A tryptophan, one of an adjacent pair on a helix, was the most distinctive residue of the site examined on a YCII-related domain protein from Gimesia aquarii. The binder was a nanobody (VHH), numbered sequentially along its chain rather than by an antibody scheme. All structures and effects on binding were computed predictions, not laboratory measurements.

Target sequence: MPQFMFIYRGGAPQTPGISPEEMQAHLDRWWGWMNEFIDKGVLEPGNALELRGSVVSGDKVIADGPFVESKEMIGGFSILTAASLEEATEVAKGCPIYEYKGKVEVRPVVDNCGEAAPEDT

Starting nanobody: QVQLQESGGGLVQPGGSLRLSCAASGSTSSINLMGWYRQAPGKQRELVAAILSNGLAMYADSVKGRFTISRDNAKNTVYLQMNSLKPEDTAVYYCTARNLFTPDEYWGQGTQVTVSS

Here is the predicted structure of the unmutated complex.
């Protein structure tokens, strides 16, 4: 069964003035959307990512954070099992991330059982 | 699994200040929202303040201008600075943490804040 990675970019509120109640409701819509597909057994829960991090090249840390600006930064990911990219794309359209102008990037996972490719430098 | 450890509660006079701390441990890499609820005896629990992993803070109207939430991502610790405390702020304060991508919500054991006149 094909798998697709949902890559969540941006979608964090950027302006002050949002109430805790508004944020709670947004997060509840996130859970509702994900839970629909988790209950169907086709979505694996993903992870949110912190804003902090590092970029490493060999022995060197070349950035104290992610490569991209906050609007393009990956905020998390999920794995969906679906029959096709078209089906996975339709699932992604329901994501609440667009309420704060985020994006879902949908990428097919290569079926090689997690075997790592050699890195080119 | 995430464990939350609160500290900094106590007894304070009206107009005084307290700083609550909440240290998160365990599987914390997926937590993107931390916050504080409070519950006074016989009252419903209410959300007081929350902070996103990107640093955006949110406050209930009842505490705006008096309370400040902040986050030290390196220590996985959230702070609530409470200034100009009033008797109506008396409650047990609970730290919470949420994961956007799972239904899990984690709670601390609570810390008592008492503002006595």
């Amino acid at each position: 069964m094909p798998q697709f990675m949902f890559i969540y970019r941006g979608g964090a509120p950027q302006t002050p003035g949002i109430s805790p109640e508004e944020m709670q409701a947004h997060l509840d819509r996130w859970w509702g959307w994900m839970n629909e597909f988790i209950d169907k057994g086709v979505l694996e829960p993903g992870n949110a990512l912190e804003l902090r991090g590092s970029v490493v090249s060999g022995d060197k840390v070349i950035a104290d954070g992610p490569f991209v600006e906050s609007k393009e930064m990956i905020g998390g990911f999920s794995i969906l099992t679906a029959a096709s990219l078209e089906e996975a794309t339709e699932v992604a359209k329901g994501c609440p991330i667009y309420e704060y102008k985020g994006k879902v990037e949908v990428r097919p996972v290569v079926d090689n059982c997690g075997e790592a490719a050699p890195e080119d430098t | 699994q995430v464990q939350l450890q609160e500290s900094g509660g106590g007894l304070v006079q009206p107009g005084g200040s307290l700083r609550l701390s909440c240290a998160a441990s365990g599987s914390t890499s997926s937590i993107n929202l931390m916050g504080w609820y409070r519950q006074a005896p016989g009252k419903q629990r209410e959300l007081v303040a929350a902070i996103l992993s990107n640093g955006l803070a949110m406050y209930a109207d009842s505490v705006k201008g008096r309370f400040t939430i902040s986050r030290d991502n390196a220590k996985n610790t959230v702070y609530l600075q409470m200034n100009s405390l009033k008797p109506e702020d008396t409650a047990v304060y609970y730290c919470t943490a949420r994961n956007l991508f799972t239904p899990d919500e984690y709670w601390g054991q609570g810390t008592q804040v008492t503002v006595s006149s």

Each mutant was compared with the baseline, the best design up to that point. The first baseline was the starting nanobody, which had no reliable modelled pose.

Mutant: M58->G; predicted classification: affinity-enhancing. With glycine at this CDR2 position, the nanobody settled into a defined pose, G58 lying at the edge of target I18, P20 and M23. Removing the methionine side chain plausibly let CDR2 approach this hydrophobic patch. The mutant became the baseline.

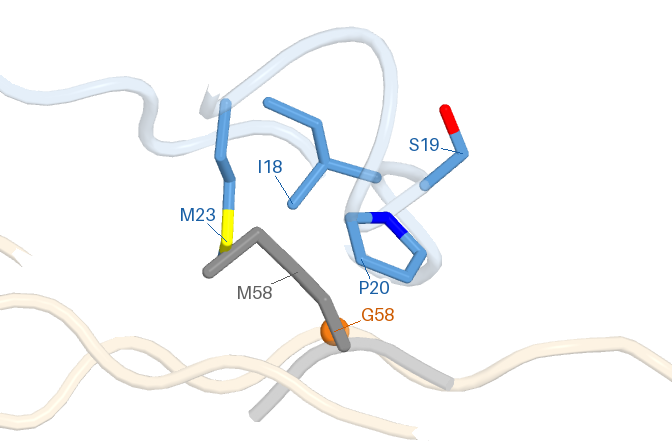
M58->G beside target I18, S19, P20 and M23, with the old side chain in gray, the new in orange and target residues in blue. Throughout, dashed lines are the polar contacts of just the one model drawn; a bond that most other predictions lack is treated as absent in the text.

Under A50->M with Y59->M, predicted binding was far worse. In the baseline's CDR2, A50 rested against target P20, while Y59 grazed I18 and P20. The mutant had no dependable pose. Methionine may have been too long for the space alanine occupied, although the two swaps were not separated.

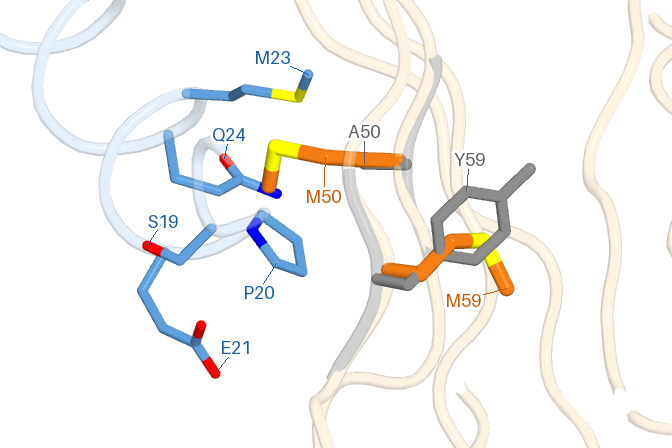
A50->M and Y59->M, laid onto the baseline pose, near target S19, P20, E21, M23 and Q24.

L56->M with P103->M in the binder was expected to lower affinity sharply. L56 in CDR2 had packed against target P13, I18 and M23, and P103 in CDR3 against target W31. The model could not place the mutant reliably. Both new side chains were hydrophobic but more flexible, suggesting that shape mattered at one position or both.

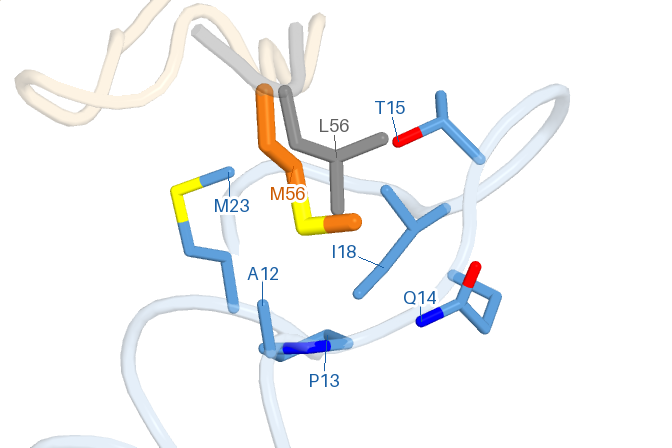
L56->M among target A12, P13, Q14, T15, I18 and M23.

Predicted effect on affinity, S30->Q with R98->W: strongly detrimental. Binder S30 in CDR1 had only brushed target N47. R98 in CDR3 had hydrogen-bonded to target Q24, lain against L27 and formed a salt bridge with D28. No clear pose survived. Tryptophan cannot replace that charge pairing, making it the likelier cause, though neither swap was tested alone.

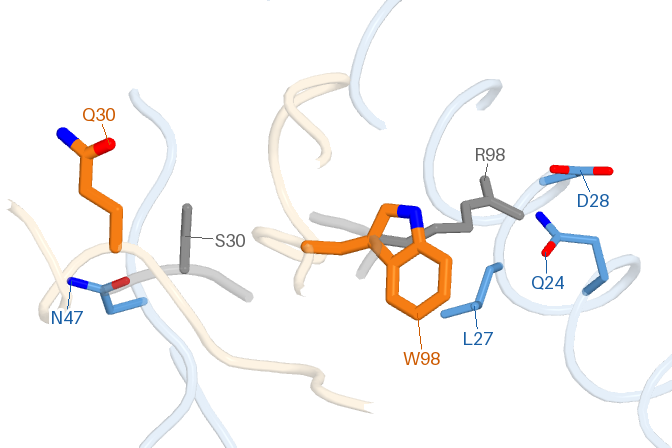
R98->W and S30->Q with target Q24, L27, D28 and N47.

Our model estimated that P103->E diminished binding. The proline had packed on target W31, whereas the glutamate mutant lacked a trustworthy pose. A proline ring offers a nonpolar face to an indole and restrains its own loop, and a flexible, charged side chain probably served neither purpose.

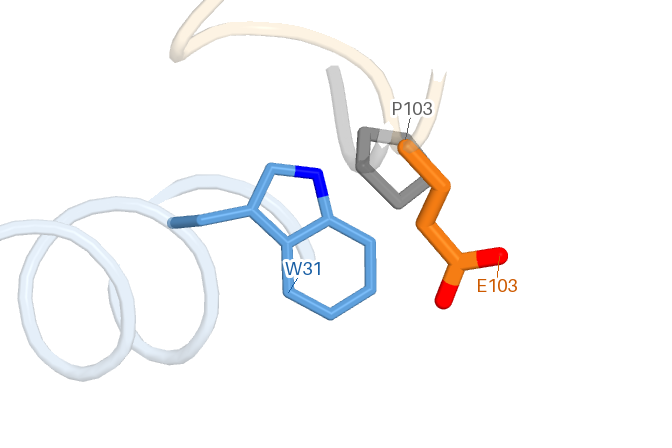
P103->E next to target W31.

Mutant: L56->I; predicted classification: approximately affinity-neutral. Isoleucine in CDR2 kept the packing against target P13 but gave up that against I18 and M23. The contacts did not explain why this loss cost so little. The baseline retained leucine.

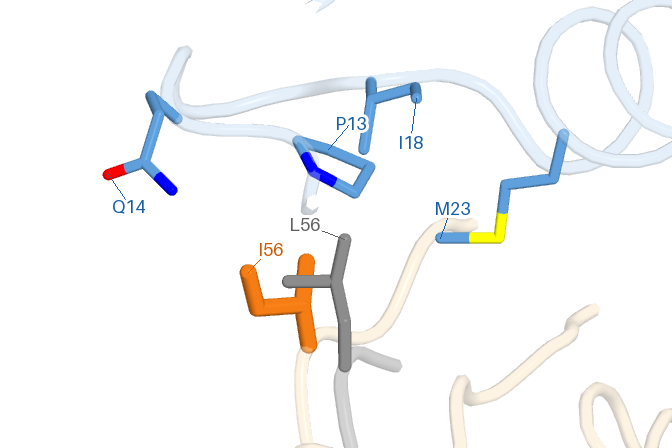
L56->I near target P13, Q14, I18 and M23.

Under N99->F with E105->Q, predicted binding was far better. In CDR3, N99 had made no consistent contact, and F99 only skimmed target L27. The hydrogen bond from E105 to target Q24 gave way to a marginal contact from Q105. Elsewhere in the loop, binder L100 gained packing on target A48, and F101 on target Y8. The benefit may therefore have come from a better-seated CDR3, but could not be assigned to either swap. Both entered the baseline.

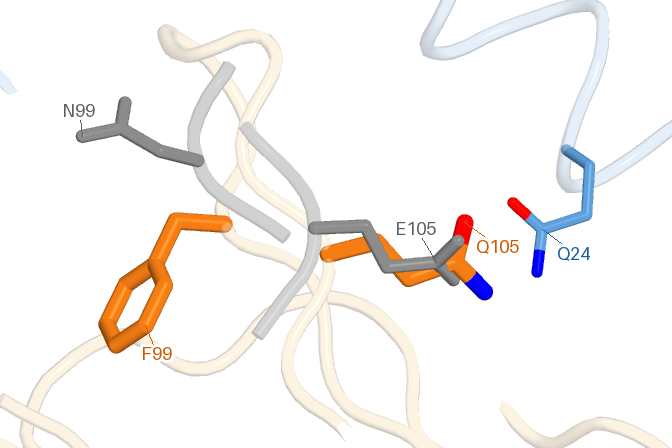
E105->Q and N99->F with target Q24.

F101->K in the binder was expected to reduce affinity greatly. This CDR3 phenylalanine had nestled among target Y8, W30, M34, G46 and N47. Lysine instead lay against target P45 and made a backbone hydrogen bond with W31. Binder N54 also lost its hydrogen bond to the target P13 backbone, and L100 its packing on A48. A charged chain was presumably a poor occupant for this largely aromatic and nonpolar pocket.

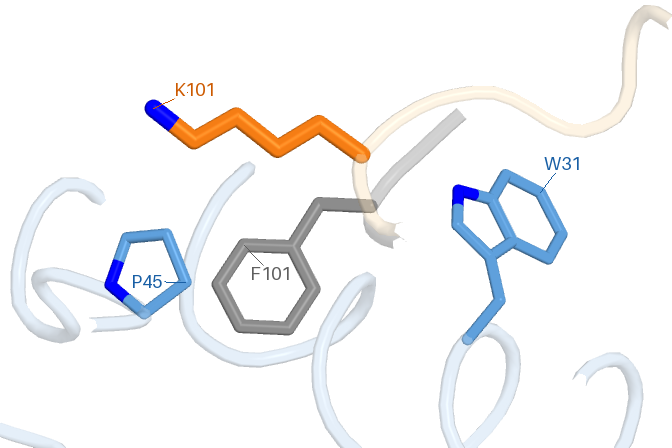
F101->K near target W31 and P45, with the earlier binder laid onto the new pose.

Predicted effect on affinity, G58->M with Q105->R: highly detrimental. The restored CDR2 methionine packed against target I18, S19, P20 and M23, while R105, like Q105, scarcely reached Q24. Binder S30 gained a backbone hydrogen bond with target L49 and packing on L51. However, binder L56 left target I18 and M23, and R98 lost its bond to the Q24 backbone. Consistent with the first mutant, bulk at position 58 may have displaced the binder, although R105 could have contributed.

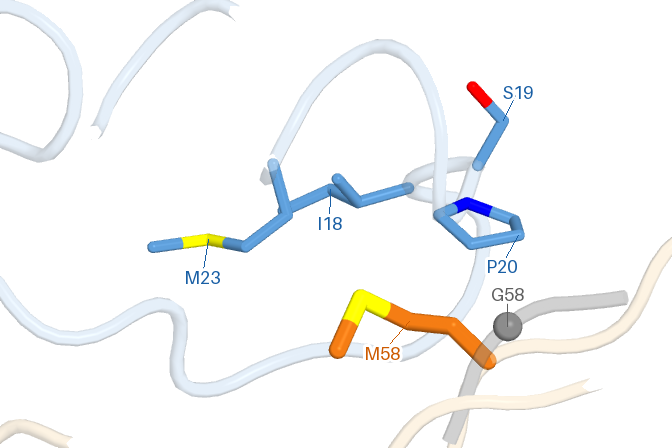
G58->M against target I18, S19, P20 and M23.

Our model estimated that Y59->I with P103->Y severely diminished binding. I59 in CDR2 grazed target I18 and P20 as the tyrosine had, and Y103 in CDR3 still packed on target W31. These similar contacts left the decline unexplained.

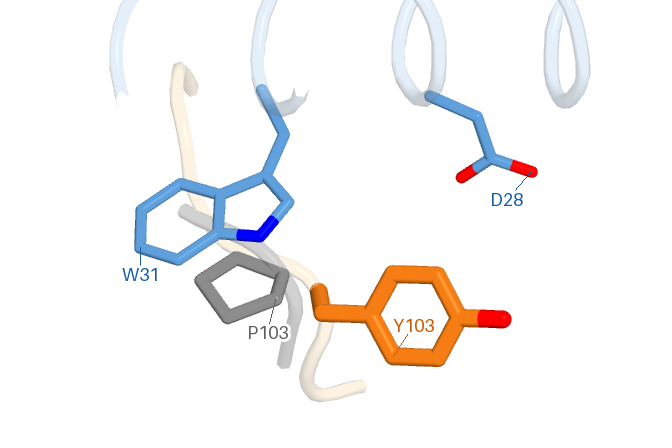
P103->Y beside target D28 and W31.

Mutant: G58->P with Y59->K; predicted classification: strongly affinity-reducing. Both CDR2 residues had lightly touched target I18 and P20, with G58 also near M23. The mutant could not be positioned with confidence. Proline may have distorted the backbone, or lysine may have brought charge too near a nonpolar patch.

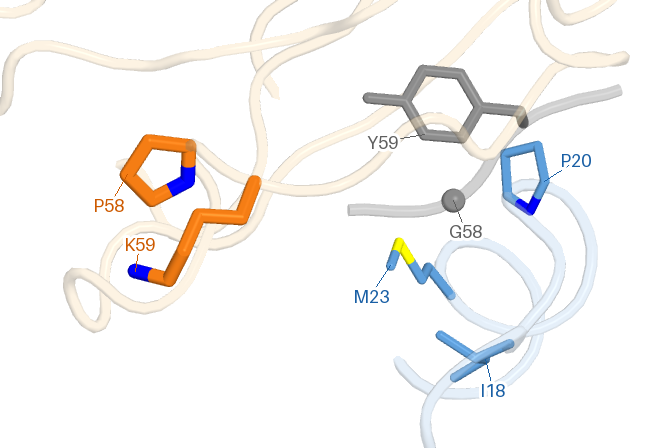
G58->P and Y59->K, laid onto the baseline pose, near target I18, P20 and M23.

Under L52->I with L56->Y, predicted binding was worse. In CDR2, L52 had packed on target P13 and M23, whereas I52 met A12 and P13. L56, which in this baseline spanned target P13, Q14, T15, I18 and M23, became a tyrosine that contacted only P13 and Q14, hydrogen-bonding to the Q14 backbone. Binder N54 lost its bond to the P13 backbone. The new hydrogen bond apparently did not offset the combined losses.

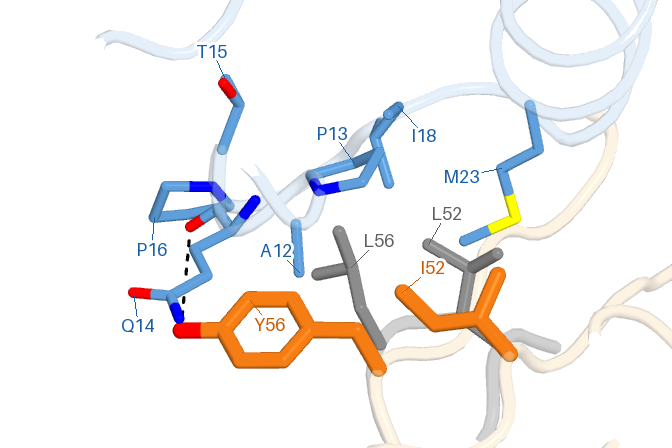
L56->Y and L52->I among target A12, P13, Q14, T15, P16, I18 and M23.

L33->K with T102->F in the binder was expected to lower affinity substantially. L33 in CDR1 had sat against M23, Q24 and L27 on the target helix, while T102 in CDR3 had just reached target W31. No convincing pose remained. Burying a lysine against the helix could account for this, as could crowding by the phenylalanine.

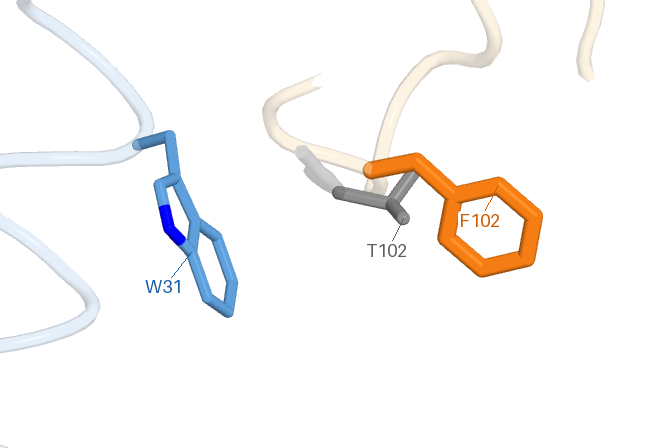
T102->F, laid onto the baseline pose, beside target W31.

Predicted effect on affinity, S30->E: essentially none. The CDR1 serine had brushed target A48 and E50, and the glutamate packed against E50. Any benefit from closer contact may have been cancelled by pairing like charges. The swap was not carried forward.

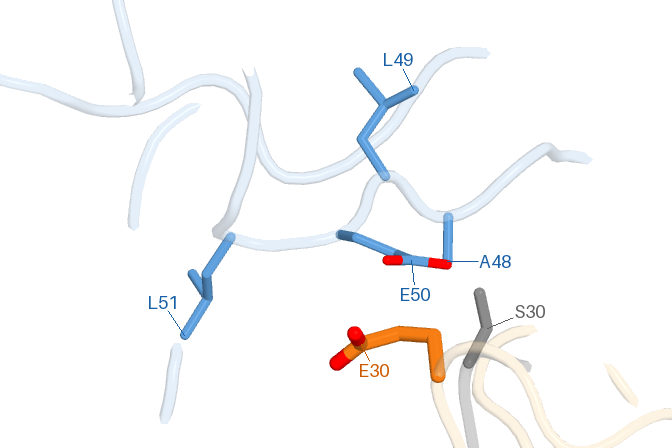
S30->E near target A48, L49, E50 and L51.

Our model estimated that L33->I markedly diminished binding. The CDR1 isoleucine retained target M23 and L27 but lost Q24. Binder L56 also lost its packing on target M23, and L100 its packing on A48. Because the two side chains are isomers, branching closer to the backbone probably disturbed the fit across the interface.

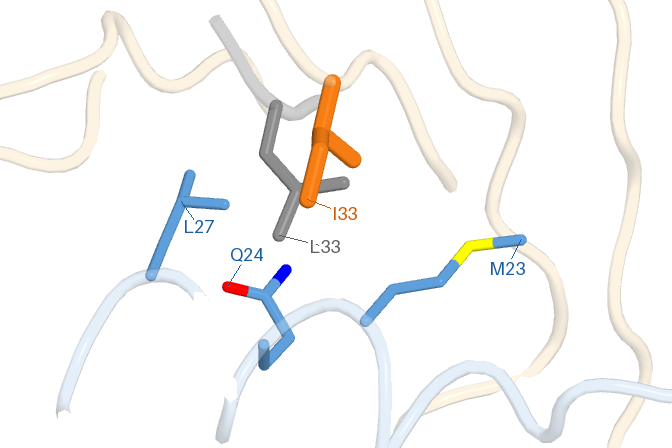
L33->I against target M23, Q24 and L27.

Mutant: A50->V with T96->W; predicted classification: strongly affinity-reducing. Binder A50 in CDR2 had packed on target P20, while T96 at the base of CDR3 had no persistent target contact. The mutant yielded no reliable pose. As with A50->M, a larger side chain may have crowded P20, but the bulky tryptophan was also a possible cause.

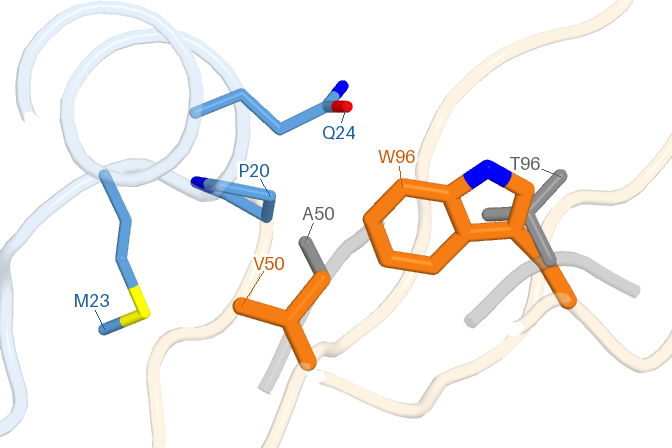
A50->V and T96->W with target P20, M23 and Q24.

Under N32->Y, predicted binding was better. The CDR1 asparagine had only skirted target L27, whereas tyrosine packed against it. The aromatic ring likely covered nonpolar surface that the small amide could not. This mutant became the baseline.

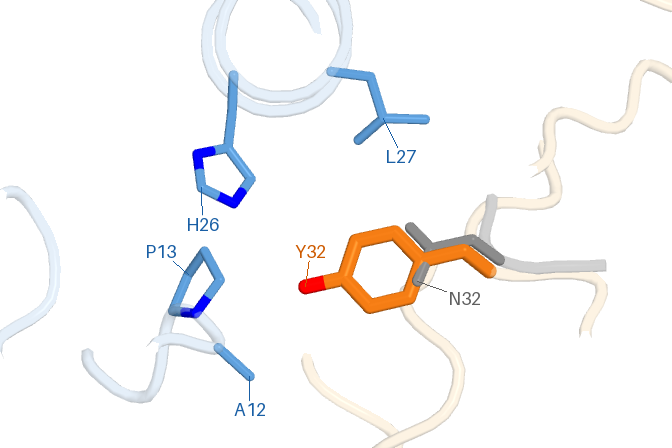
N32->Y near target A12, P13, H26 and L27.

The best design overall carried M58->G, N99->F, E105->Q and N32->Y. It had a confidently modelled interface and was predicted to bind far better than the starting nanobody.

Final nanobody: QVQLQESGGGLVQPGGSLRLSCAASGSTSSIYLMGWYRQAPGKQRELVAAILSNGLAGYADSVKGRFTISRDNAKNTVYLQMNSLKPEDTAVYYCTARFLFTPDQYWGQGTQVTVSS

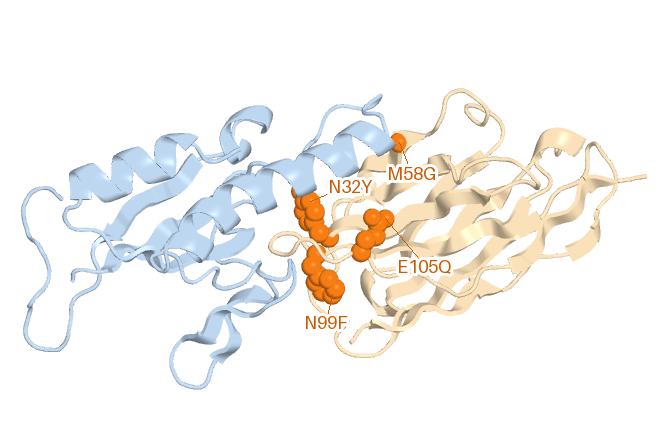
The whole final complex, with the target in pale blue, the binder in pale orange and side chains that differ from the start as orange spheres.

The predictions favored a largely hydrophobic interface supported by a few polar contacts. In CDR3, they favored an aromatic F101 among target Y8, W30, M34, N47 and A48, with L100 on W30 and the compact ring of P103 on W31. R98 supplied a positive charge for target D28 and hydrogen bonds to Q24. F99 and Q105 were favored as a pair despite little direct contact.

In CDR1, the target helix was best matched by leucine at position 33, against M23, Q24 and L27, and by tyrosine at 32, against L27, while binder S29 hydrogen-bonded to target E50. In CDR2, L52 and L56 covered target P13 and M23, and N54 bonded to the P13 backbone. Binder A50 and framework L47 met target P20, with glycine preferred nearby at 58.

The predictions argued most directly against lysine at binder position 101, glutamate at 103, isoleucine at 33 and methionine at 58. Enlarging A50 and replacing R98 or Y59 were also disfavored, though only in paired swaps. Isoleucine at 56 and glutamate at 30 were tolerated without predicted gain.